# Reading the interface between a minibinder and a RelE/StbE toxin

The target is a RelE/StbE family mRNA interferase toxin from a type II toxin-antitoxin system of a Candidatus Bathyarchaeota archaeon.

Target sequence: MWRIIITTTFKQRYKQLNGTLIERVDEATRTLTEAENPLRLGEPKKGRLRGAYGYPISRACRILYTLDWDEQTIHLLRVCAHKQVYR

Starting minibinder, 90 residues: EEFEEELEEFLNKGLEKEFTEKGNGYKLIVSVFEDEEDEGEYEVYIRFIKGKKSSTFGSIEIFSSPEEAFKEFKKKSKEYKKKFEKLKKQ

Predicted structure:
Amino acid sequence: MWRIIITTTFKQRYKQLNGTLIERVDEATRTLTEAENPLRLGEPKKGRLRGAYGYPISRACRILYTLDWDEQTIHLLRVCAHKQVYR
Amino acid sequence: EEFEEELEEFLNKGLEKEFTEKGNGYKLIVSVFEDEEDEGEYEVYIRFIKGKKSSTFGSIEIFSSPEEAFKEFKKKSKEYKKKFEKLKKQ
Repeated sequence: MWRIIITTTFKQRYKQLNGTLIERVDEATRTLTEAENPLRLGEPKKGRLRGAYGYPISRACRILYTLDWDEQTIHLLRVCAHKQVYR
Repeated sequence: EEFEEELEEFLNKGLEKEFTEKGNGYKLIVSVFEDEEDEGEYEVYIRFIKGKKSSTFGSIEIFSSPEEAFKEFKKKSKEYKKKFEKLKKQ
């Protein structure tokens, strides 16, 4: 089982989510904590966010996270983008 | 002055900058950049890494002003450099 630490940024954006997205984020968090290797559940970020991983919540929303293997802790850095993408 | 020159460089050279410090098997990386997905958002990303795969600490702060983001980047780089120096003296 992995511990969860959330950033202020994550907490603020989490509070702005609708109920459906909140349920998905809560489920995703549990899935990440129960995994043997949570990095295999997400996609590695490239470029400036290198070192972080993205777990998909919806088409336009992801959980950005990092791992601390020594402390067995997942740091949740951000959830969703600031704006929705239109097509 | 030096800060204003650095800020001008950041604003004119792709809106990204990085500060890296290494020692005693640790690596500190503080970076500032424009978000690829959300234009007009600027992130200050702080990582404190032990070894190649472990992150001891990760943090992101988000700003709507590139000037504010760069100012915070400089502040956090200085702040975390001091913390990093203390860690190296354990």

The target's site includes strand residues Thr66, His75, Leu77 and Arg78, helix residues Thr9 and Arg13, and loops carrying Arg48, Leu49, Arg50 and Trp69. All structures and binding verdicts here are computed rather than measured. Each mutant is made from, and compared with, the best design so far, called the parent sequence.

## 1. E37L+E41S+E43D

Does E37L+E41S+E43D strengthen or weaken the complex?

It is predicted to do neither, so the parent sequence stays. The binder's loop residue Leu37 rests against target Ala81. On strand 3, Ser41 gives up glutamate's bonds to target Arg13 and His82, while Asp43 keeps the salt bridge to Arg78. The lost bonds may be dispensable, or offset by the new packing.

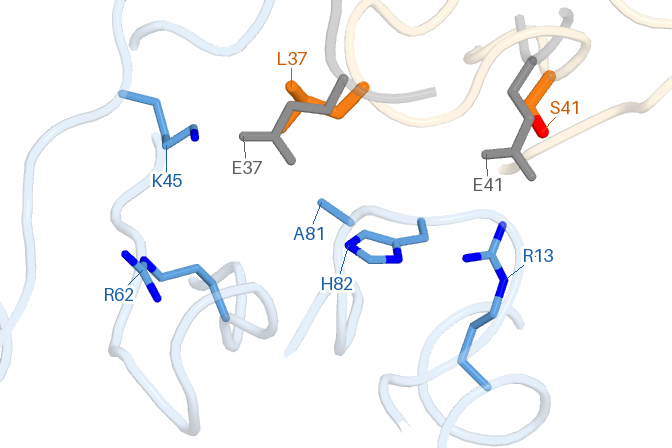
E37L and E41S are shown with old side chains in gray, new ones in orange, and target residues including Arg13, Ala81 and His82 in blue. In every panel, a dashed line is a polar contact in that particular model; only those that persist from model to model count as bonds in the text.

## 2. Y45I+F57Y

Should Y45I+F57Y be a priority when choosing binders to make?

No, predicted binding falls sharply, and the mutant is dropped. In the parent, Tyr45 on strand 3 lies against target Arg48 and Leu49, while Phe57 on strand 4 only grazes His75. The mutant cannot be placed reliably on the target. Losing the ring at 45 is a plausible cause, though neither replacement is isolated.

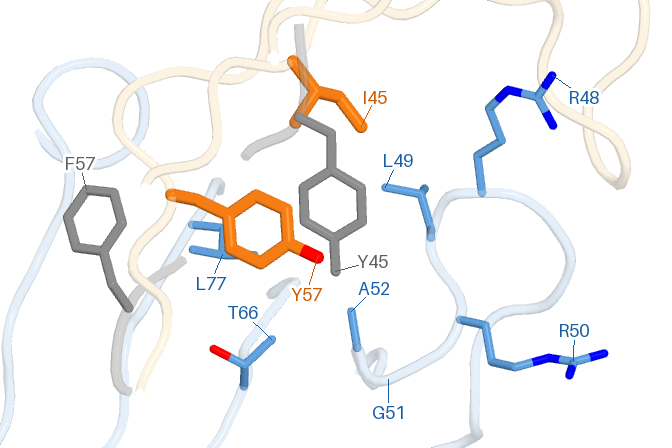
Y45I and F57Y are shown with target Arg48, Leu49, Thr66 and Leu77.

## 3. S54N

Is complex formation favoured or disfavoured by S54N?

It is favoured in the prediction, and this mutant becomes the parent sequence. Ser54, on binder strand 4, already touches target Trp69. Asparagine keeps that contact and adds a hydrogen bond to the Trp69 backbone, probably because its amide reaches farther than serine's hydroxyl. Its neighbours Lys53 and Ser55 also gain contacts.

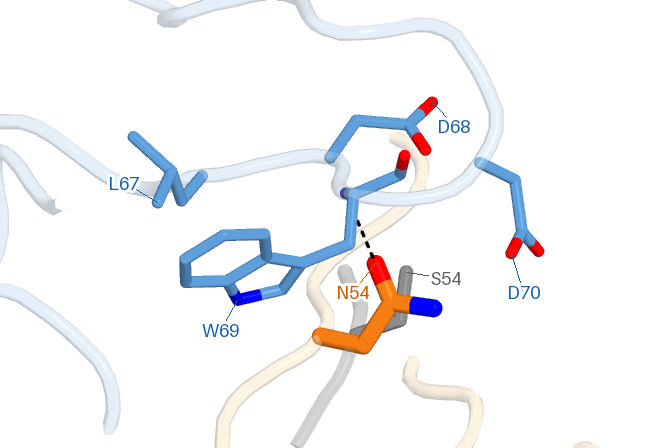
S54N is shown beside target Leu67, Asp68, Trp69 and Asp70.

## 4. E16Q+Y45V+I60V

Is E16Q+Y45V+I60V an upgrade over the parent sequence?

No, it is a predicted downgrade and is not kept. On binder strand 1, Gln16 trades a salt bridge with target Arg48 for a hydrogen bond. Val45 and strand 4's Val60 still touch target Leu49 and Leu77, respectively, but hydrogen bonds to Arg50 and Thr9 disappear and the binder shifts. Lost charge or reduced bulk could be responsible.

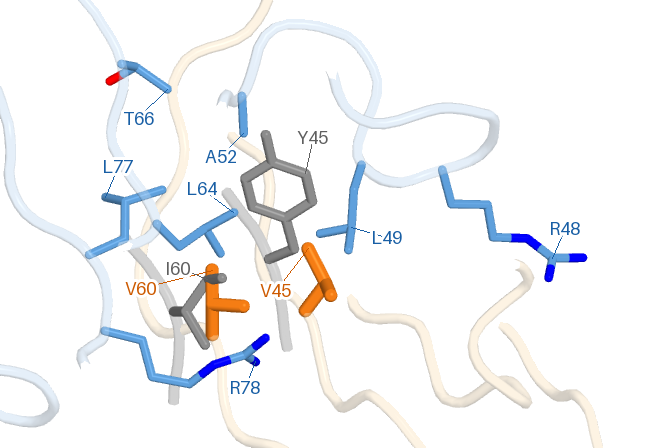
Y45V and I60V are shown with target Leu49, Leu64 and Leu77.

## 5. E16L+F57P

Following E16L+F57P, how does the binder compare with the parent sequence?

It is predicted to bind worse, so the parent stays. Binder Leu16 touches target Arg48 but cannot pair with its charge. Pro57 gains packing against target Asp68 and His75, yet binder Asn54 loses its hold on Trp69. Proline lacks a backbone NH and may distort strand 4, although the missing salt bridge could matter as much.

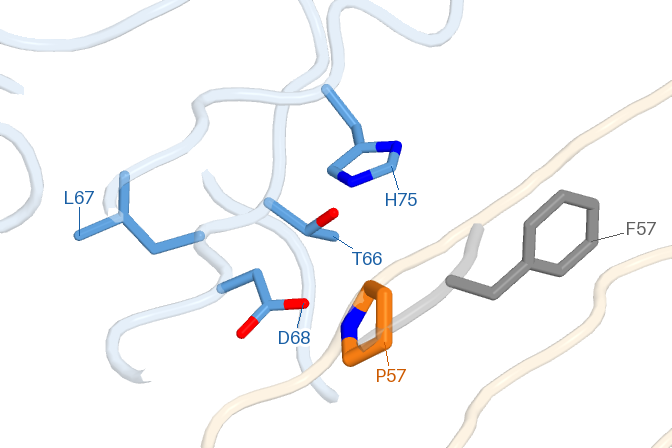
F57P is shown near target Thr66, Asp68 and His75.

## 6. K53G+G58A

Does K53G+G58A strengthen or weaken the complex?

It strengthens the modelled complex, and both strand 4 replacements carry forward. Gly53 gives up lysine's contacts with target Leu39 and Trp69. Ala58 settles against target Thr66 and Leu77, where glycine made little contact. Its methyl group plausibly fills a small gap, but the credit cannot be divided between the two changes.

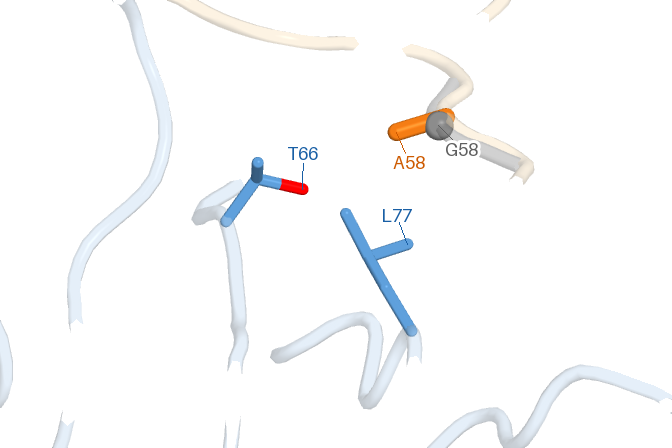
G58A is shown with target Thr66 and Leu77.

## 7. A58V

Does A58V deserve priority among binders to make?

No, predicted binding falls, and Ala58 stays. Valine reaches target His75 as well as Thr66 and Leu77, but binder Thr56 loses contact with target Asp68. The branched side chain may be too bulky for the strand to lie comfortably. Touching more residues at one position need not improve the whole interface.

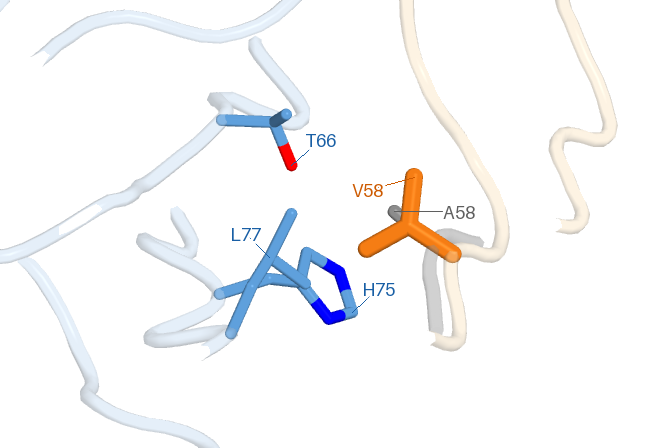
A58V is shown against target Thr66, His75 and Leu77.

## 8. E43L+I62V

Does E43L+I62V favour or disfavour complex formation?

Neither, according to the prediction, and the parent sequence is retained. Binder Leu43 loses the salt bridge to target Arg78, and Val62 on strand 4 only brushes Thr9, where isoleucine packed. Binder Glu37 now pairs with Arg78, which suggests that another acidic residue can cover for Glu43.

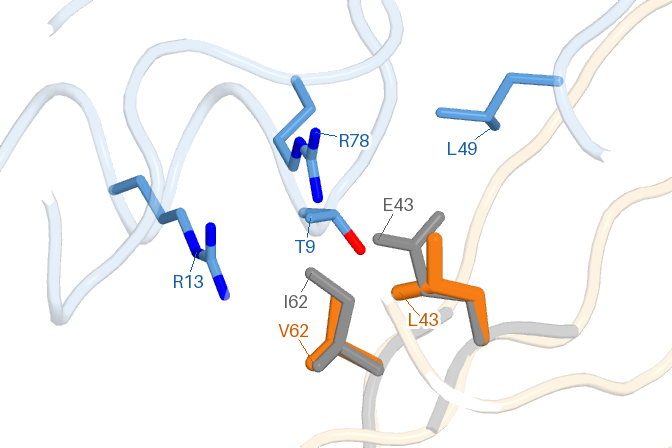
E43L and I62V are shown with target Thr9, Arg13, Leu49 and Arg78.

## 9. I60R

Is I60R an upgrade for binding?

No, it is a large predicted downgrade and is discarded. Binder Ile60 sits against target Leu77 while its backbone hydrogen-bonds to Thr9. With arginine, no dependable binding arrangement emerges. A long, charged side chain probably suits this nonpolar spot poorly, especially with target Arg78 nearby.

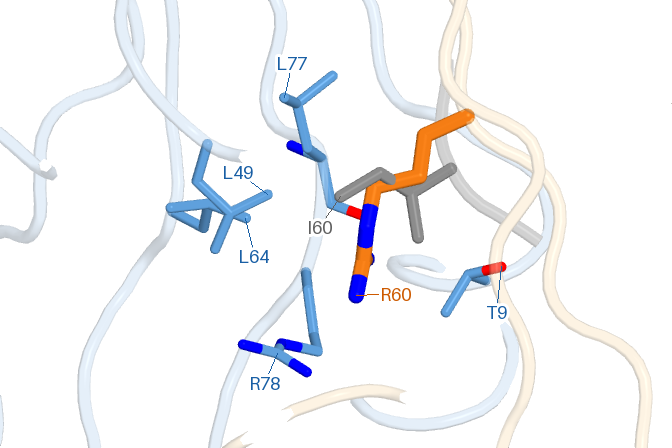
I60R is shown among target Thr9, Leu49, Leu64, Leu77 and Arg78.

## 10. E41M+A58P

After E41M+A58P, how does binding compare with that of the parent sequence?

It is computed to be worse, and neither replacement is kept. Binder Met41 loses the salt bridge to target Arg13. Pro58 exchanges contact with target Thr66 for His75, and binder Thr56 again leaves target Asp68. The resemblance to A58V points toward proline, but Met41 may contribute.

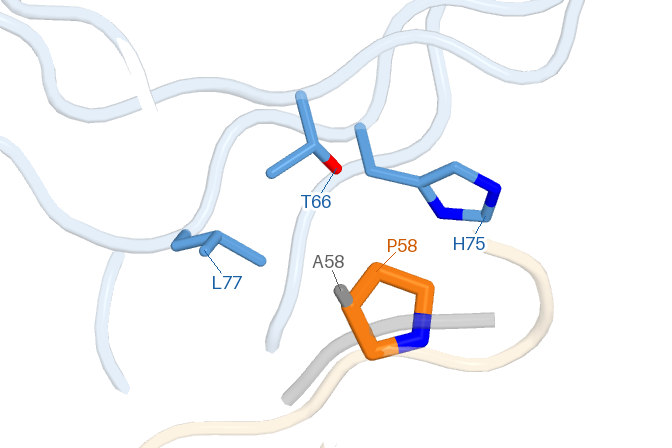
A58P is shown with target Thr66, His75 and Leu77.

## 11. D38N+E39P+S55I

Is the complex strengthened or weakened by D38N+E39P+S55I?

It is predicted to be strengthened, and all three replacements join the parent sequence. In the binder's loop, Asn38 hydrogen-bonds to the target backbone at Ala81 instead of His82, while position 39 remains peripheral. On strand 4, Ile55 touches target Gly51 as well as Thr66, and neighbouring Asn54 gains a hydrogen bond to target Asp68. Added nonpolar surface may help, though no replacement is tested alone.

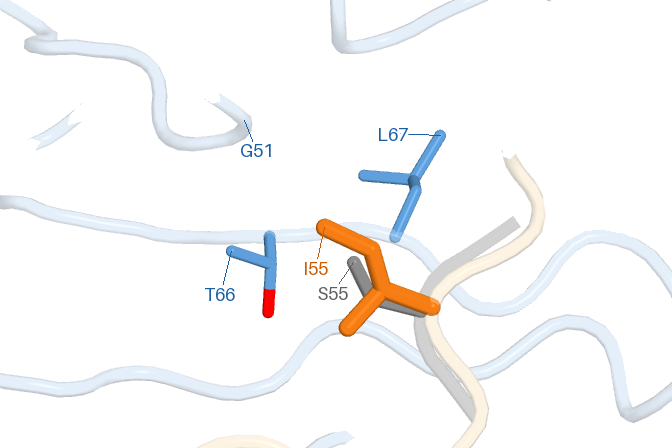
S55I is shown beside target Gly51, Thr66 and Leu67.

## 12. R47M+F57V

Should R47M+F57V be prioritized for making?

No, expected binding drops steeply, so the parent stays. On binder strand 3, Arg47 hydrogen-bonds to the backbone of target Arg50, whereas Met47 simply rests on Gly51. Val57 loses phenylalanine's faint contact with target His75, and binder Asn54 parts from target Asp68. Arginine's hydrogen bond may be important, but the contacts do not fully explain so large a fall.

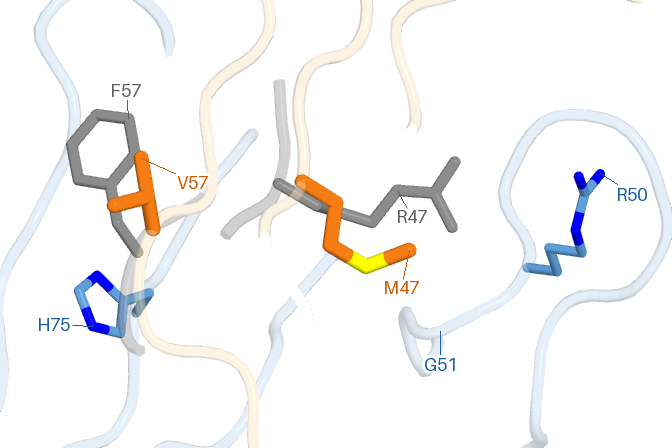
R47M and F57V are shown with target Arg50, Gly51 and His75.

## 13. Y45N

Is complex formation favoured or disfavoured by Y45N?

It is strongly disfavoured in the prediction, and the mutant is set aside. Binder Tyr45 covers target Leu49 and hydrogen-bonds to the Arg50 backbone, while the asparagine mutant yields no trustworthy placement. Asparagine can also form hydrogen bonds, so the more likely deficit is the ring's broad nonpolar surface.

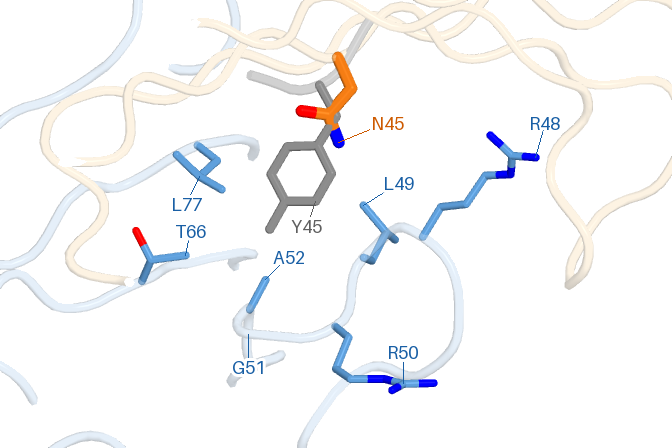
Y45N is shown with target Leu49, Arg50, Ala52 and Leu77.

## 14. F33V+Y45F+S59D

Is F33V+Y45F+S59D an upgrade over the parent sequence?

Yes, it is a predicted upgrade and becomes the new parent. Binder Phe45 loses tyrosine's hydrogen bond but meets target Ala52 and Leu77 in addition to Leu49. Val33 on strand 2 preserves contact with target Arg48 and Leu49, while Asp59 on strand 4 stays marginal. Binder Glu18 gains salt bridges to target Arg48 and Arg50. The hydroxyl at 45 appears dispensable, although the gain belongs to the three replacements together.

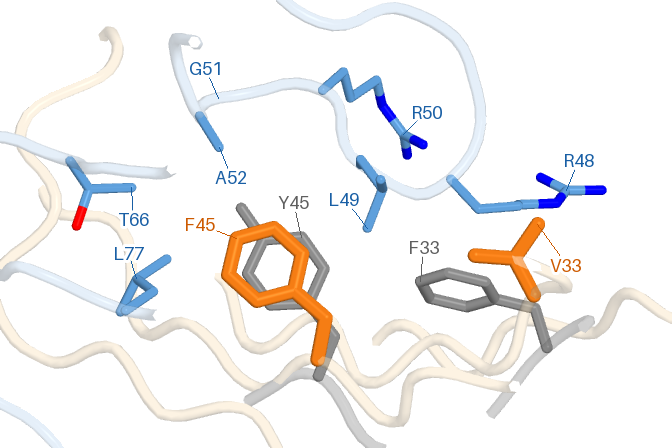
Y45F and F33V are shown with target Arg48, Leu49, Ala52 and Leu77.

## 15. E43L+I62V+S64D

With E43L+I62V+S64D, how does the binder compare with its parent?

It is expected to bind comparably, and the parent sequence stays. Binder Leu43 trades its salt bridge with target Arg78 for contact with Leu49. Val62 loosens its contact with target Thr9 and Arg78, and binder loop position 64 makes no lasting contact either way. This time binder Glu41 pairs with Arg78, again suggesting compensation.

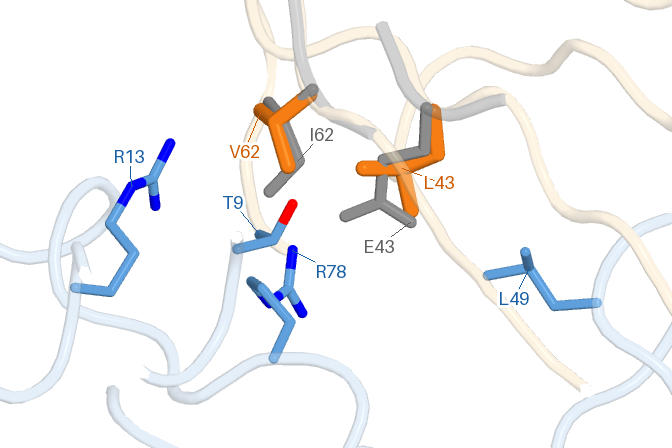
E43L and I62V are shown near target Thr9, Arg13, Leu49 and Arg78.

## 16. E16R+N54L+E61N

Does E16R+N54L+E61N strengthen or weaken the complex?

It greatly weakens the predicted complex and is not kept. In the parent, Glu16 pairs with target Arg48, Asn54 hydrogen-bonds to target Asp68, Trp69 and Asp70, and Glu61 on strand 4 hardly reaches Thr9. The mutant has no reliable docked structure. Charge repulsion at 16 and leucine's inability to form side-chain hydrogen bonds at 54 are both plausible causes.

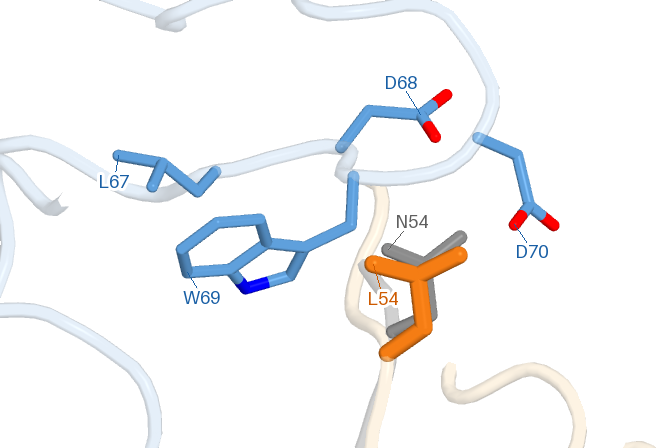
N54L is laid onto the parent's pose beside target Leu67, Asp68, Trp69 and Asp70.

## The resulting design

The best design carries S54N, K53G+G58A, D38N+E39P+S55I and F33V+Y45F+S59D. It is predicted to bind far better than the starting design, with a confidently modelled interface.

Final sequence: EEFEEELEEFLNKGLEKEFTEKGNGYKLIVSVVEDEENPGEYEVFIRFIKGKGNITFADIEIFSSPEEAFKEFKKKSKEYKKKFEKLKKQ

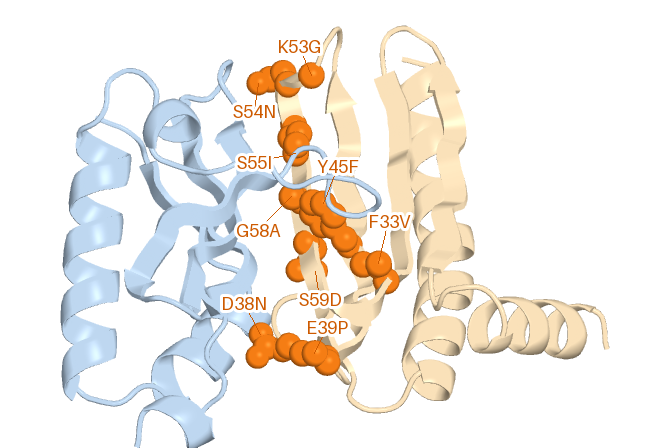
The whole final complex is shown with the target in pale blue, the binder in pale orange, and side chains that differ from the start as orange spheres.

## What this target wants from a binder

The predictions favour closely fitted nonpolar side chains over target Leu49, Thr66 and Leu77: an aromatic ring at binder position 45, alanine at 58 and isoleucine at 60. Val33 and Ile55 extend this surface, though both are tested only in combinations.

Around that centre, they favour asparagine at binder position 54, bonding to the target's Trp69 loop. Combined replacements also suggest keeping binder Arg47 for its hydrogen bonds to the target backbone, and Glu16 opposite target Arg48. Acidic partners for target Arg78 appear interchangeable, and binder positions 41, 43 and 62 tolerate some change.

The predictions argue against smaller, nonaromatic residues at binder position 45, valine or proline at 58, and arginine at 60. They also suggest caution in removing the negative charge at 16 or replacing Phe57, since every mutant that does so is predicted to bind worse, although neither change is isolated.